Substitutions in a minibinder directed at a clostridial ATPase domain

A surface that combines exposed hydrocarbon with many carboxylates poses two problems: a binder must cover the nonpolar groups, and it must do so without stripping water from charges it cannot pair. The site studied here, on a histidine kinase/HSP90-like ATPase domain-containing protein from Clostridia, was of this kind. The structures and binding effects described are all predictions, and no binder was made or assayed.

Target sequence: MNGDVIRLGIPAKPDYILAVRLAVSAVAERAGFDIEDIEDLKVAAAEACTLLLAGCDSIDINITVKDGLRIMLAAAGDLKPSPEAVNDETAELSRYLLEALVDSCDFSMREGGLASVSFYKKL

Starting minibinder, 91 residues: SRREAFSEKLIYLIEILLKKKKSKGKKKALKALIEIVKEFPELQNEVRKLLIEMVRNKTPVSSYEEYLRELFEESGGDIFEEIYEFVKKSS

A model of the two together, with the target as the first chain:
């Protein structure tokens, strides 16, 4: 078992979230996920991007294929304070959604905001 | 506004969760709705209204009809209690 890794970076702008969704979709399909699980992974990735947008100027994404998909999204470039992403009611809804869509999810915090979101869905 | 963004996110979340077709996915979705209402009790009526509106607006009900039927048929006016019992039976 070698965990293939797909890496991409996007500007932290809503317009580029589609690129992440498409990459996740392609990798999940190749890995053998069914259509409902692929949609869950796409939504989870988009939601994670949305949580990170306000705190940075770019987002680094790593998709690891190993007994399922592990997706790590990290704030990159110039980091900004984003206290809304920490205590925002809207952000809490995103957390509940992610927990419902994937098998495990981890949120890593930094001073002033969200540093990364990592989630995993098993085949 | 911030209030509008929250409402839009809530509608989006509910729509996604109600579209789950696999039994395990439906149970996780229902559990998430229960946890949201527990953390934000003021949203109980809002969540109930959104669910009713989604059914009335002909969201593709056939894909989650059994799940919705169980939810509404067992509703006695307290959506939280009935949602809780549904998840409890599934544990």
């Amino acid at each position: 078992m070698n965990g293939d890794v797909i890496r991409l970076g996007i500007p932290a702008k809503p317009d580029y979230i589609l690129a992440v969704r498409l990459a996740v979709s392609a990798v999940a399909e190749r890995a053998g996920f069914d259509i409902e699980d692929i949609e869950d992974l796409k939504v989870a990735a988009a939601e994670a991007c949305t949580l990170l947008l306000a705190g940075c100027d770019s987002i680094d994404i790593n998709i690891t294929v190993k007994d399922g998909l592990r997706i790590m999204l990290a704030a990159a470039g110039d980091l900004k304070p984003s206290p809304e992403a920490v205590n925002d009611e809207t952000a809490e809804l995103s957390r509940y959604l992610l927990e419902a869509l994937v098998d495990s999810c981890d949120f890593s915090m930094r001073e002033g905001g969200l540093a990364s979101v990592s989630f995993y869905k098993k085949l | 506004s911030r209030r509008e963004a929250f409402s839009e996110k809530l509608i989006y979340l509910i729509e996604i969760l109600l579209k789950k077709k696999k039994s395990k996915g439906k149970k996780k979705a229902l559990k998430a709705l229960i946890e949201i209402v527990k953390e934000f009790p003021e949203l109980q009526n809002e969540v109930r209204k959104l669910l009713i509106e989604m059914v009335r607006n002909k969201t593709p009900v056939s894909s989650y009809e059994e799940y919705l039927r169980e939810l509404f048929e067992e509703s006695g006016g307290d959506i939280f209690e009935e949602i809780y019992e549904f998840v409890k039976k599934s544990s």

On the target, one helix presented Leu93, Tyr96, Leu97 and Ala100, flanked by Glu89, Glu92 and Asp103, while Asp34, Glu36, Asp37, Asp40 and Glu47 lay along a neighbouring stretch. Each candidate was built on the best design so far and replaced it only if judged better.

The first candidate, p.Lys28Phe, replaced a lysine in binder helix 2 that lay against target Ala100, hydrogen-bonded to the Val102 backbone and formed a salt bridge with Asp103. Upon this substitution, the complex was predicted to form far less readily. No reliable pose emerged, probably in part because an aromatic ring can supply neither polar interaction.

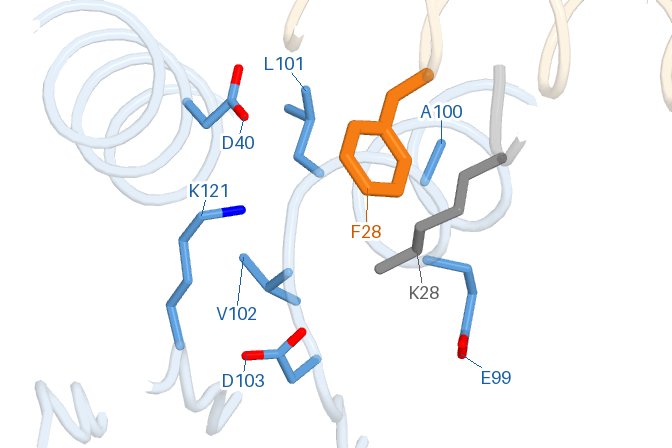
Close-up of p.Lys28Phe, overlaid on the earlier pose, near target Ala100, Val102 and Asp103, with the old side chain gray, the new one orange and target residues blue. In every panel, a dashed line is a polar contact in that particular model; only those that persist from model to model count as bonds in the text.

The adjacent Ala29 only grazed target Ala100. When p.Ala29Phe was compared with the best design so far, its predicted binding was judged worse. The ring reached target Leu97, Ala100 and Leu101, but binder Leu10 left target Leu93, suggesting that the added bulk disturbed the fit elsewhere.

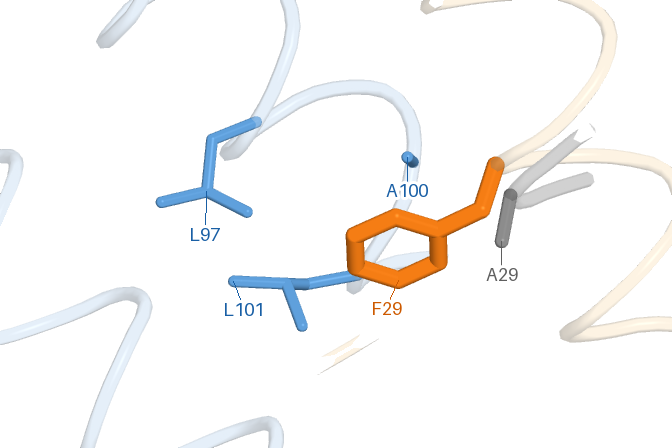
Close-up of p.Ala29Phe with target Leu97, Ala100 and Leu101.

The substitution p.Lys28Ile returned to the lysine that engaged target Ala100, Val102 and Asp103. The computed outcome was a loss of binding. Isoleucine kept only the contact with Ala100, so nonpolar packing apparently could not stand in for the ammonium group.

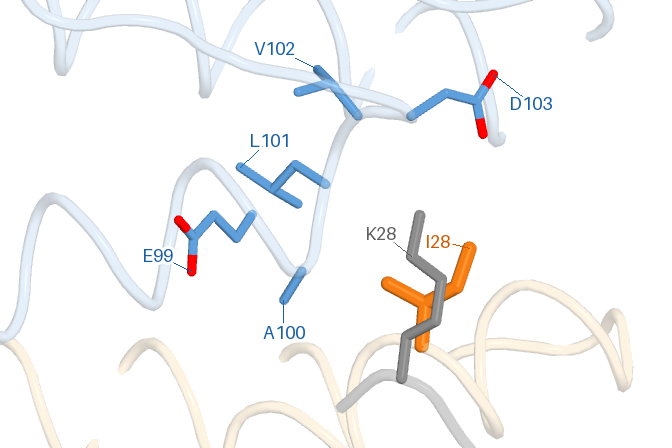
Close-up of p.Lys28Ile with target Ala100, Val102 and Asp103.

In the loop after binder helix 1, Lys20 rested on target Glu36 and paired with both Glu36 and Asp40. Upon p.Lys20Thr, the complex was expected to form about as readily. Threonine hydrogen-bonded to Glu36, and binder Tyr12 to target Asp40, which may have offset the lost salt bridges. The starting design was retained.

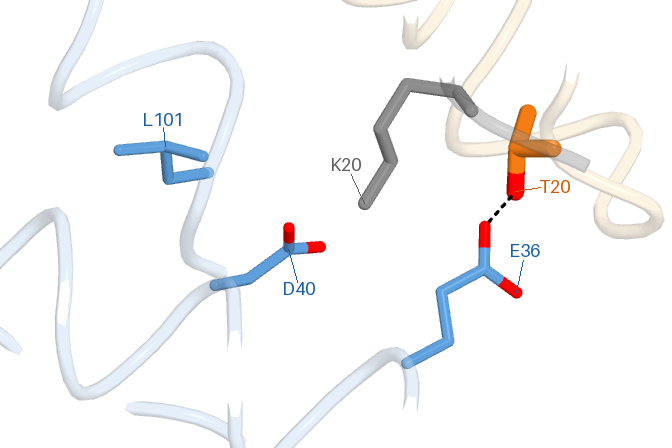
Close-up of p.Lys20Thr with target Glu36 and Asp40.

The next candidate, p.Leu10Gln, altered a helix 1 leucine that touched target Leu93. Its modelled binding was judged worse than that of the best design so far. Glutamine contacted target Leu93 and Leu97 and hydrogen-bonded to Ser94, but binder Lys9 lost its salt bridge to target Glu47. The new hydrogen bond presumably did not repay that loss and the cost of placing an amide among leucines.

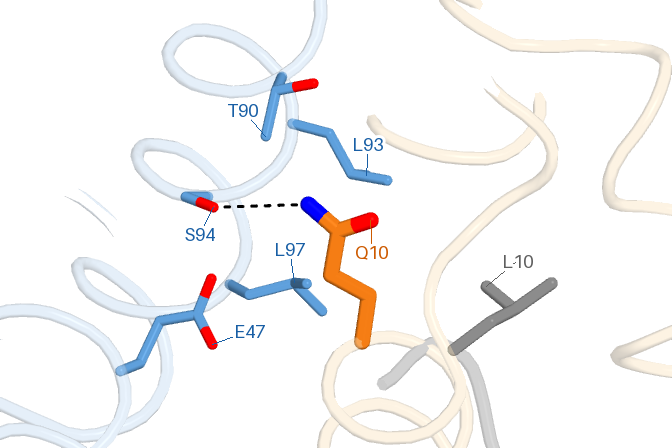
Close-up of p.Leu10Gln with target Leu93, Ser94 and Leu97, the old binder overlaid on the new pose.

Binder Lys9 itself, besides pairing with target Glu47, lay along Thr90 and Leu93. The predicted outcome of p.Lys9Leu was a loss of binding. Leucine touched target Leu97 and Glu47, leaving that carboxylate beside hydrocarbon. Lysine probably suited this boundary because it offers both a nonpolar stem and a charged tip.

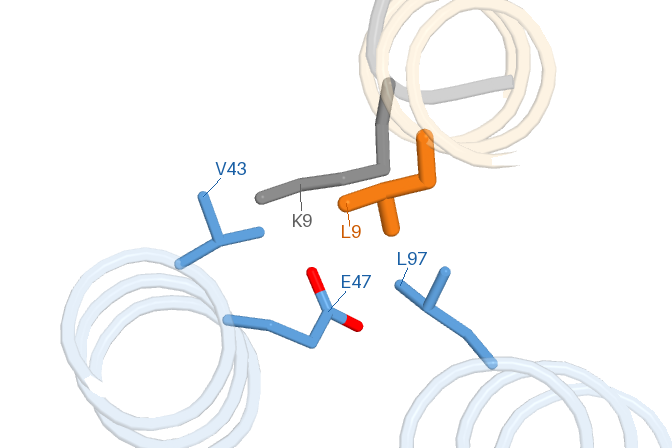
Close-up of p.Lys9Leu with target Val43, Glu47 and Leu97, the old binder overlaid on the new pose.

One turn further along, binder Leu13 sat against target Leu93 and Leu97. Upon p.Leu13Gln, the complex was predicted to form much less readily. The candidate could not be placed with confidence, consistent with a nonpolar centre where an amide would give up water without finding partners.

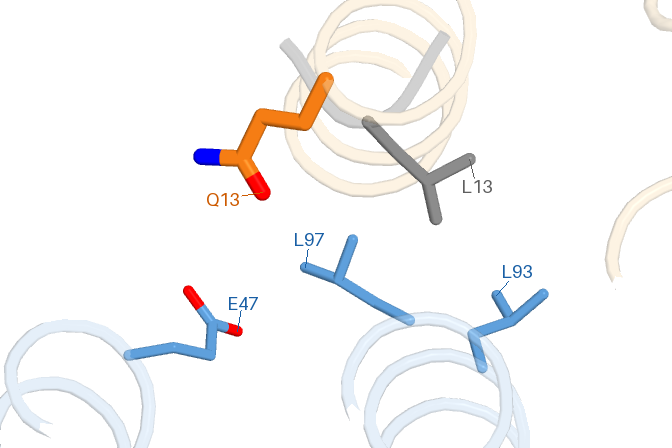
Close-up of p.Leu13Gln with target Glu47, Leu93 and Leu97.

Phe40, in the loop after binder helix 2, leaned on target Glu89 and Glu92. Set against the best design so far, p.Phe40Met was judged better in predicted binding. Methionine kept both contacts and added target Tyr96, while binder Glu39 lost its hydrogen bond to Tyr96 and its unfavourable approach to target Glu92. A flexible side chain may have fitted this edge more easily than a rigid ring. The substitution was carried forward.

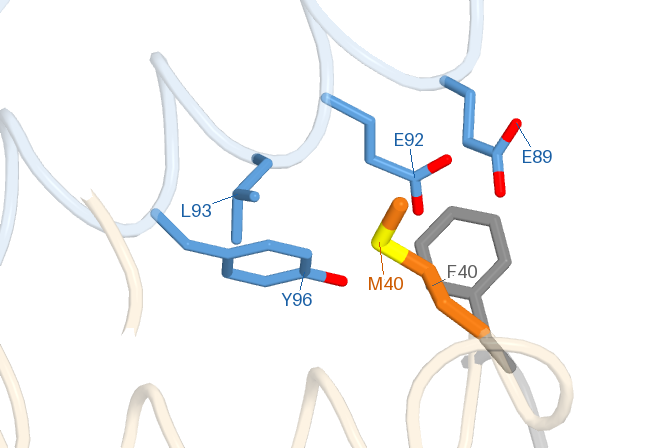
Close-up of p.Phe40Met with target Glu89, Glu92 and Tyr96.

On this new background, p.Ala29Val enlarged the alanine that skirted target Ala100. The computed outcome was a large loss of binding. Valine likewise made only marginal contact, while binder Phe6 left target Thr90 and binder Lys9 left target Ser94 and Leu97. Both replacements suggested a preference for alanine, and valine's branching, which helices accommodate poorly, may have added to the penalty.

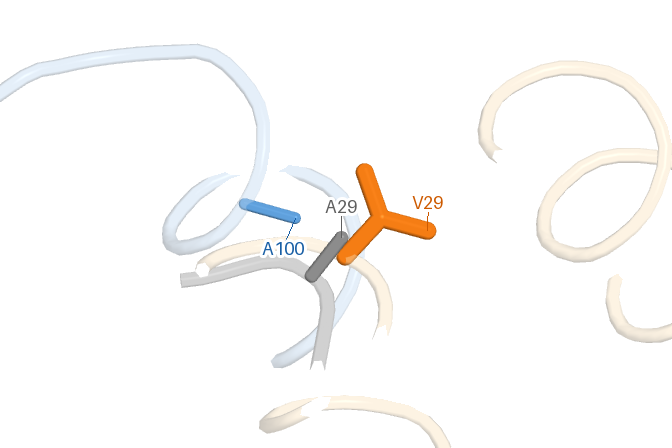
Close-up of p.Ala29Val with target Ala100.

Lys21, in the binder's lysine-rich loop, made a backbone hydrogen bond to target Glu36. Upon p.Lys21Val, the complex was expected to form far less readily. No dependable pose was obtained. A backbone contact alone did not explain this, although valine may have altered the loop's shape, and it removed a positive charge near an acidic surface.

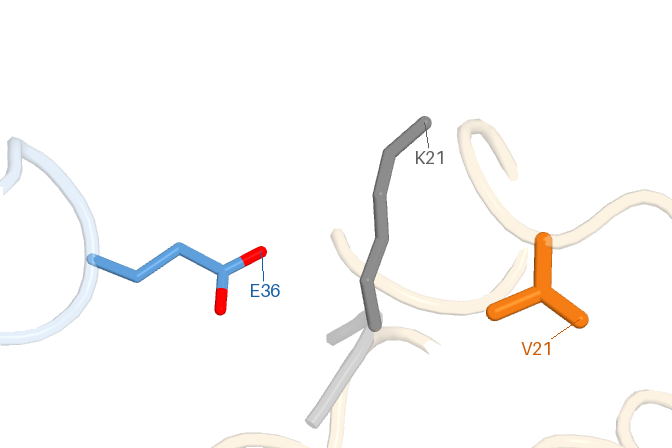
Close-up of p.Lys21Val with target Glu36, the variant overlaid on the earlier pose.

Glu42, in binder helix 3, touched the like-charged target Glu89. The p.Glu42Asp candidate was judged equivalent to the best design so far in modelled binding and was not adopted. The shorter aspartate no longer rested on Glu89 but remained near it, so any repulsion probably persisted.

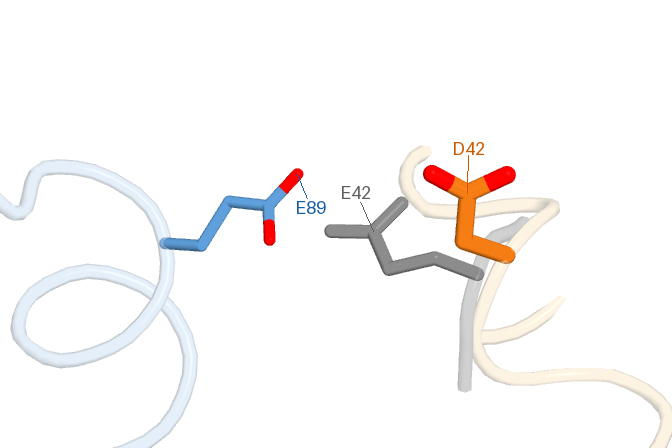
Close-up of p.Glu42Asp with target Glu89.

With p.Lys28Asn, a neutral polar residue replaced the lysine contacting target Ala100, Val102 and Asp103. The predicted outcome was a loss of binding. Asparagine touched Ala100 and hydrogen-bonded to the target backbone at Glu99 and Val102. Like phenylalanine and isoleucine, however, it could form no salt bridge with Asp103, which pointed to charge as the missing property.

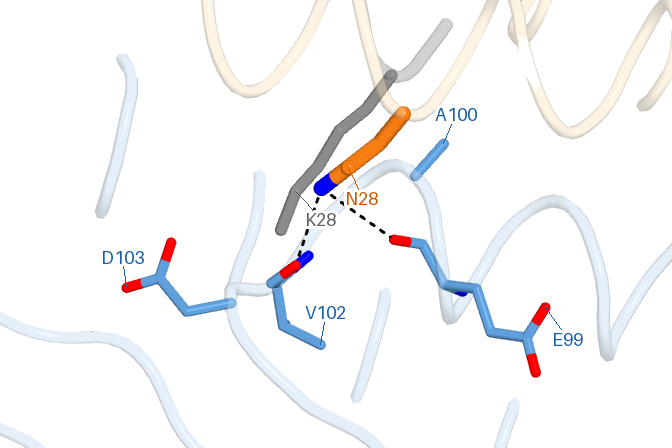
Close-up of p.Lys28Asn with target Glu99, Ala100, Val102 and Asp103.

Early in binder helix 1, Phe6 lay against target Glu89, Thr90 and Leu93. Upon p.Phe6Asp, the complex was predicted to form more readily. Aspartate touched only Leu93, and binder Met40 shifted from target Glu89 to Leu93. Removing the ring may have let the helices settle differently, but the contacts did not clearly explain why an acid was favoured on this acidic surface. The substitution was kept alongside p.Phe40Met.

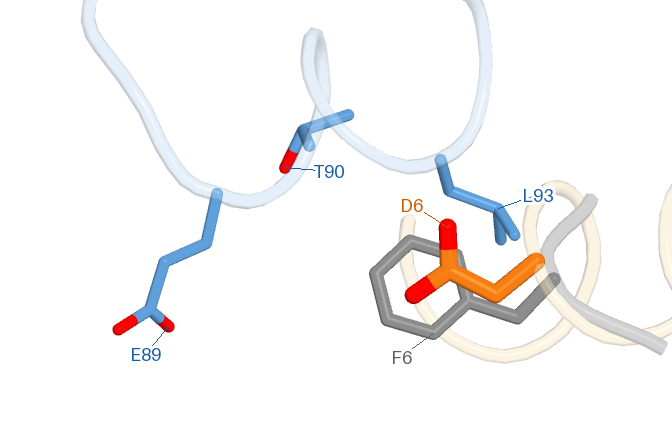
Close-up of p.Phe6Asp with target Glu89, Thr90 and Leu93.

Binder Arg2 now paired with target Glu89 and both touched and hydrogen-bonded to Thr90. Compared with the best design so far, p.Arg2Lys was judged about equal in predicted binding. Lysine preserved only the salt bridge, suggesting that the Thr90 contacts contributed little. Arginine was retained.

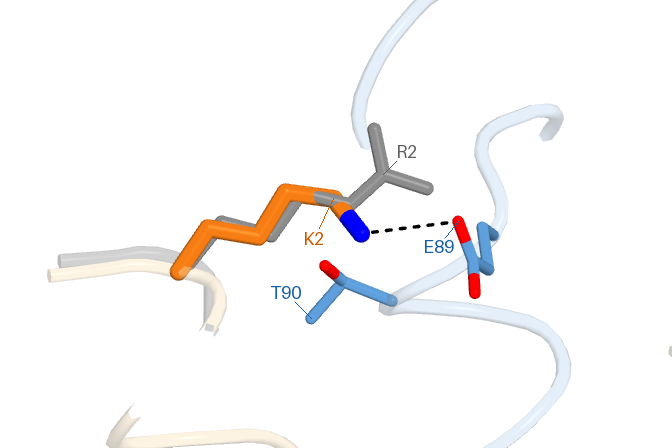
Close-up of p.Arg2Lys with target Glu89 and Thr90.

The candidate p.Glu35Gln+p.Lys58Leu changed a helix 2 glutamate resting on target Tyr96 and a loop lysine with no consistent target contact. The computed outcome was a gain in binding. Gln35 stayed on Tyr96, and Leu58 also lacked any lasting contact. Removing a negative charge facing an acidic target was a plausible benefit, but neither substitution was examined alone, so neither could be credited. Both were carried forward.

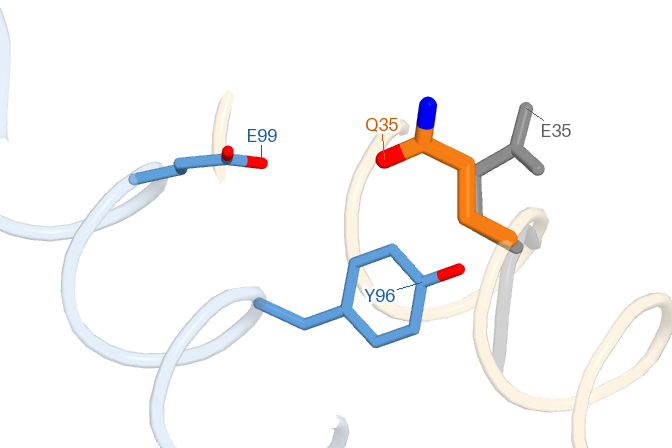
Close-up of p.Glu35Gln with target Tyr96 and Glu99.

Ile36, in binder helix 2, was seated against target Leu93 and Tyr96. Upon p.Ile36Glu, the complex was predicted to form far less readily. No credible pose was found, probably because a carboxylate would be forced against nonpolar groups in an already acidic neighbourhood.

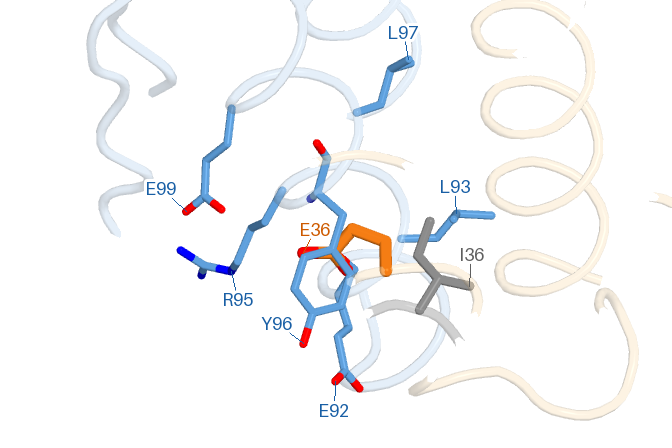
Close-up of p.Ile36Glu with target Glu92, Leu93 and Tyr96, the variant overlaid on the earlier pose.

The best design overall was therefore p.Phe6Asp+p.Glu35Gln+p.Phe40Met+p.Lys58Leu. Its predicted binding was far better than that of the starting design, and its interface was modelled with confidence.

Final sequence: SRREADSEKLIYLIEILLKKKKSKGKKKALKALIQIVKEMPELQNEVRKLLIEMVRNLTPVSSYEEYLRELFEESGGDIFEEIYEFVKKSS

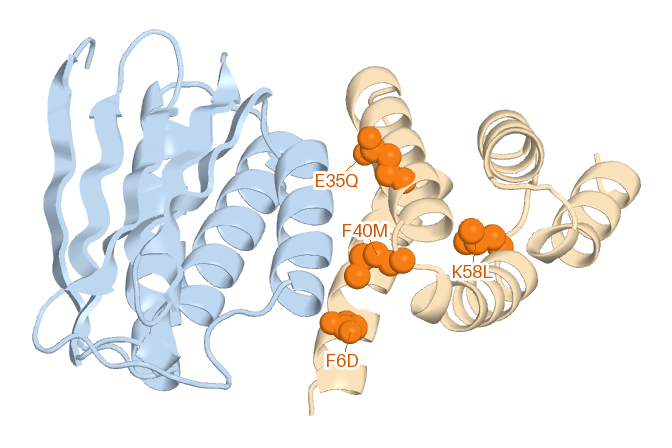
The whole final complex, with the target pale blue, the binder pale orange and the side chains that differ from the start shown as orange spheres.

Taken together, the predictions favoured a nonpolar centre with positive charges at selected points around it. Binder Leu13 and Ile36 covered target Leu97, Leu93 and Tyr96, and both positions appeared to need hydrophobic side chains. Leucine was also preferred to glutamine at binder position 10, and methionine to phenylalanine at position 40. Around this centre, the models favoured binder Lys9 opposite target Glu47, Lys28 opposite target Asp103, and Lys21 in the loop beside target Glu36. Binder positions 2, 20 and 42 tolerated the substitutions tried, and position 6 did better with aspartate than with an aromatic ring. Gln35 and Leu58 were supported only as a pair. The changes the predictions argued against were polar or charged groups in the centre, neutral replacements for binder Lys9, Lys21 or Lys28, and added bulk at binder Ala29, even where it brought more contact with the target.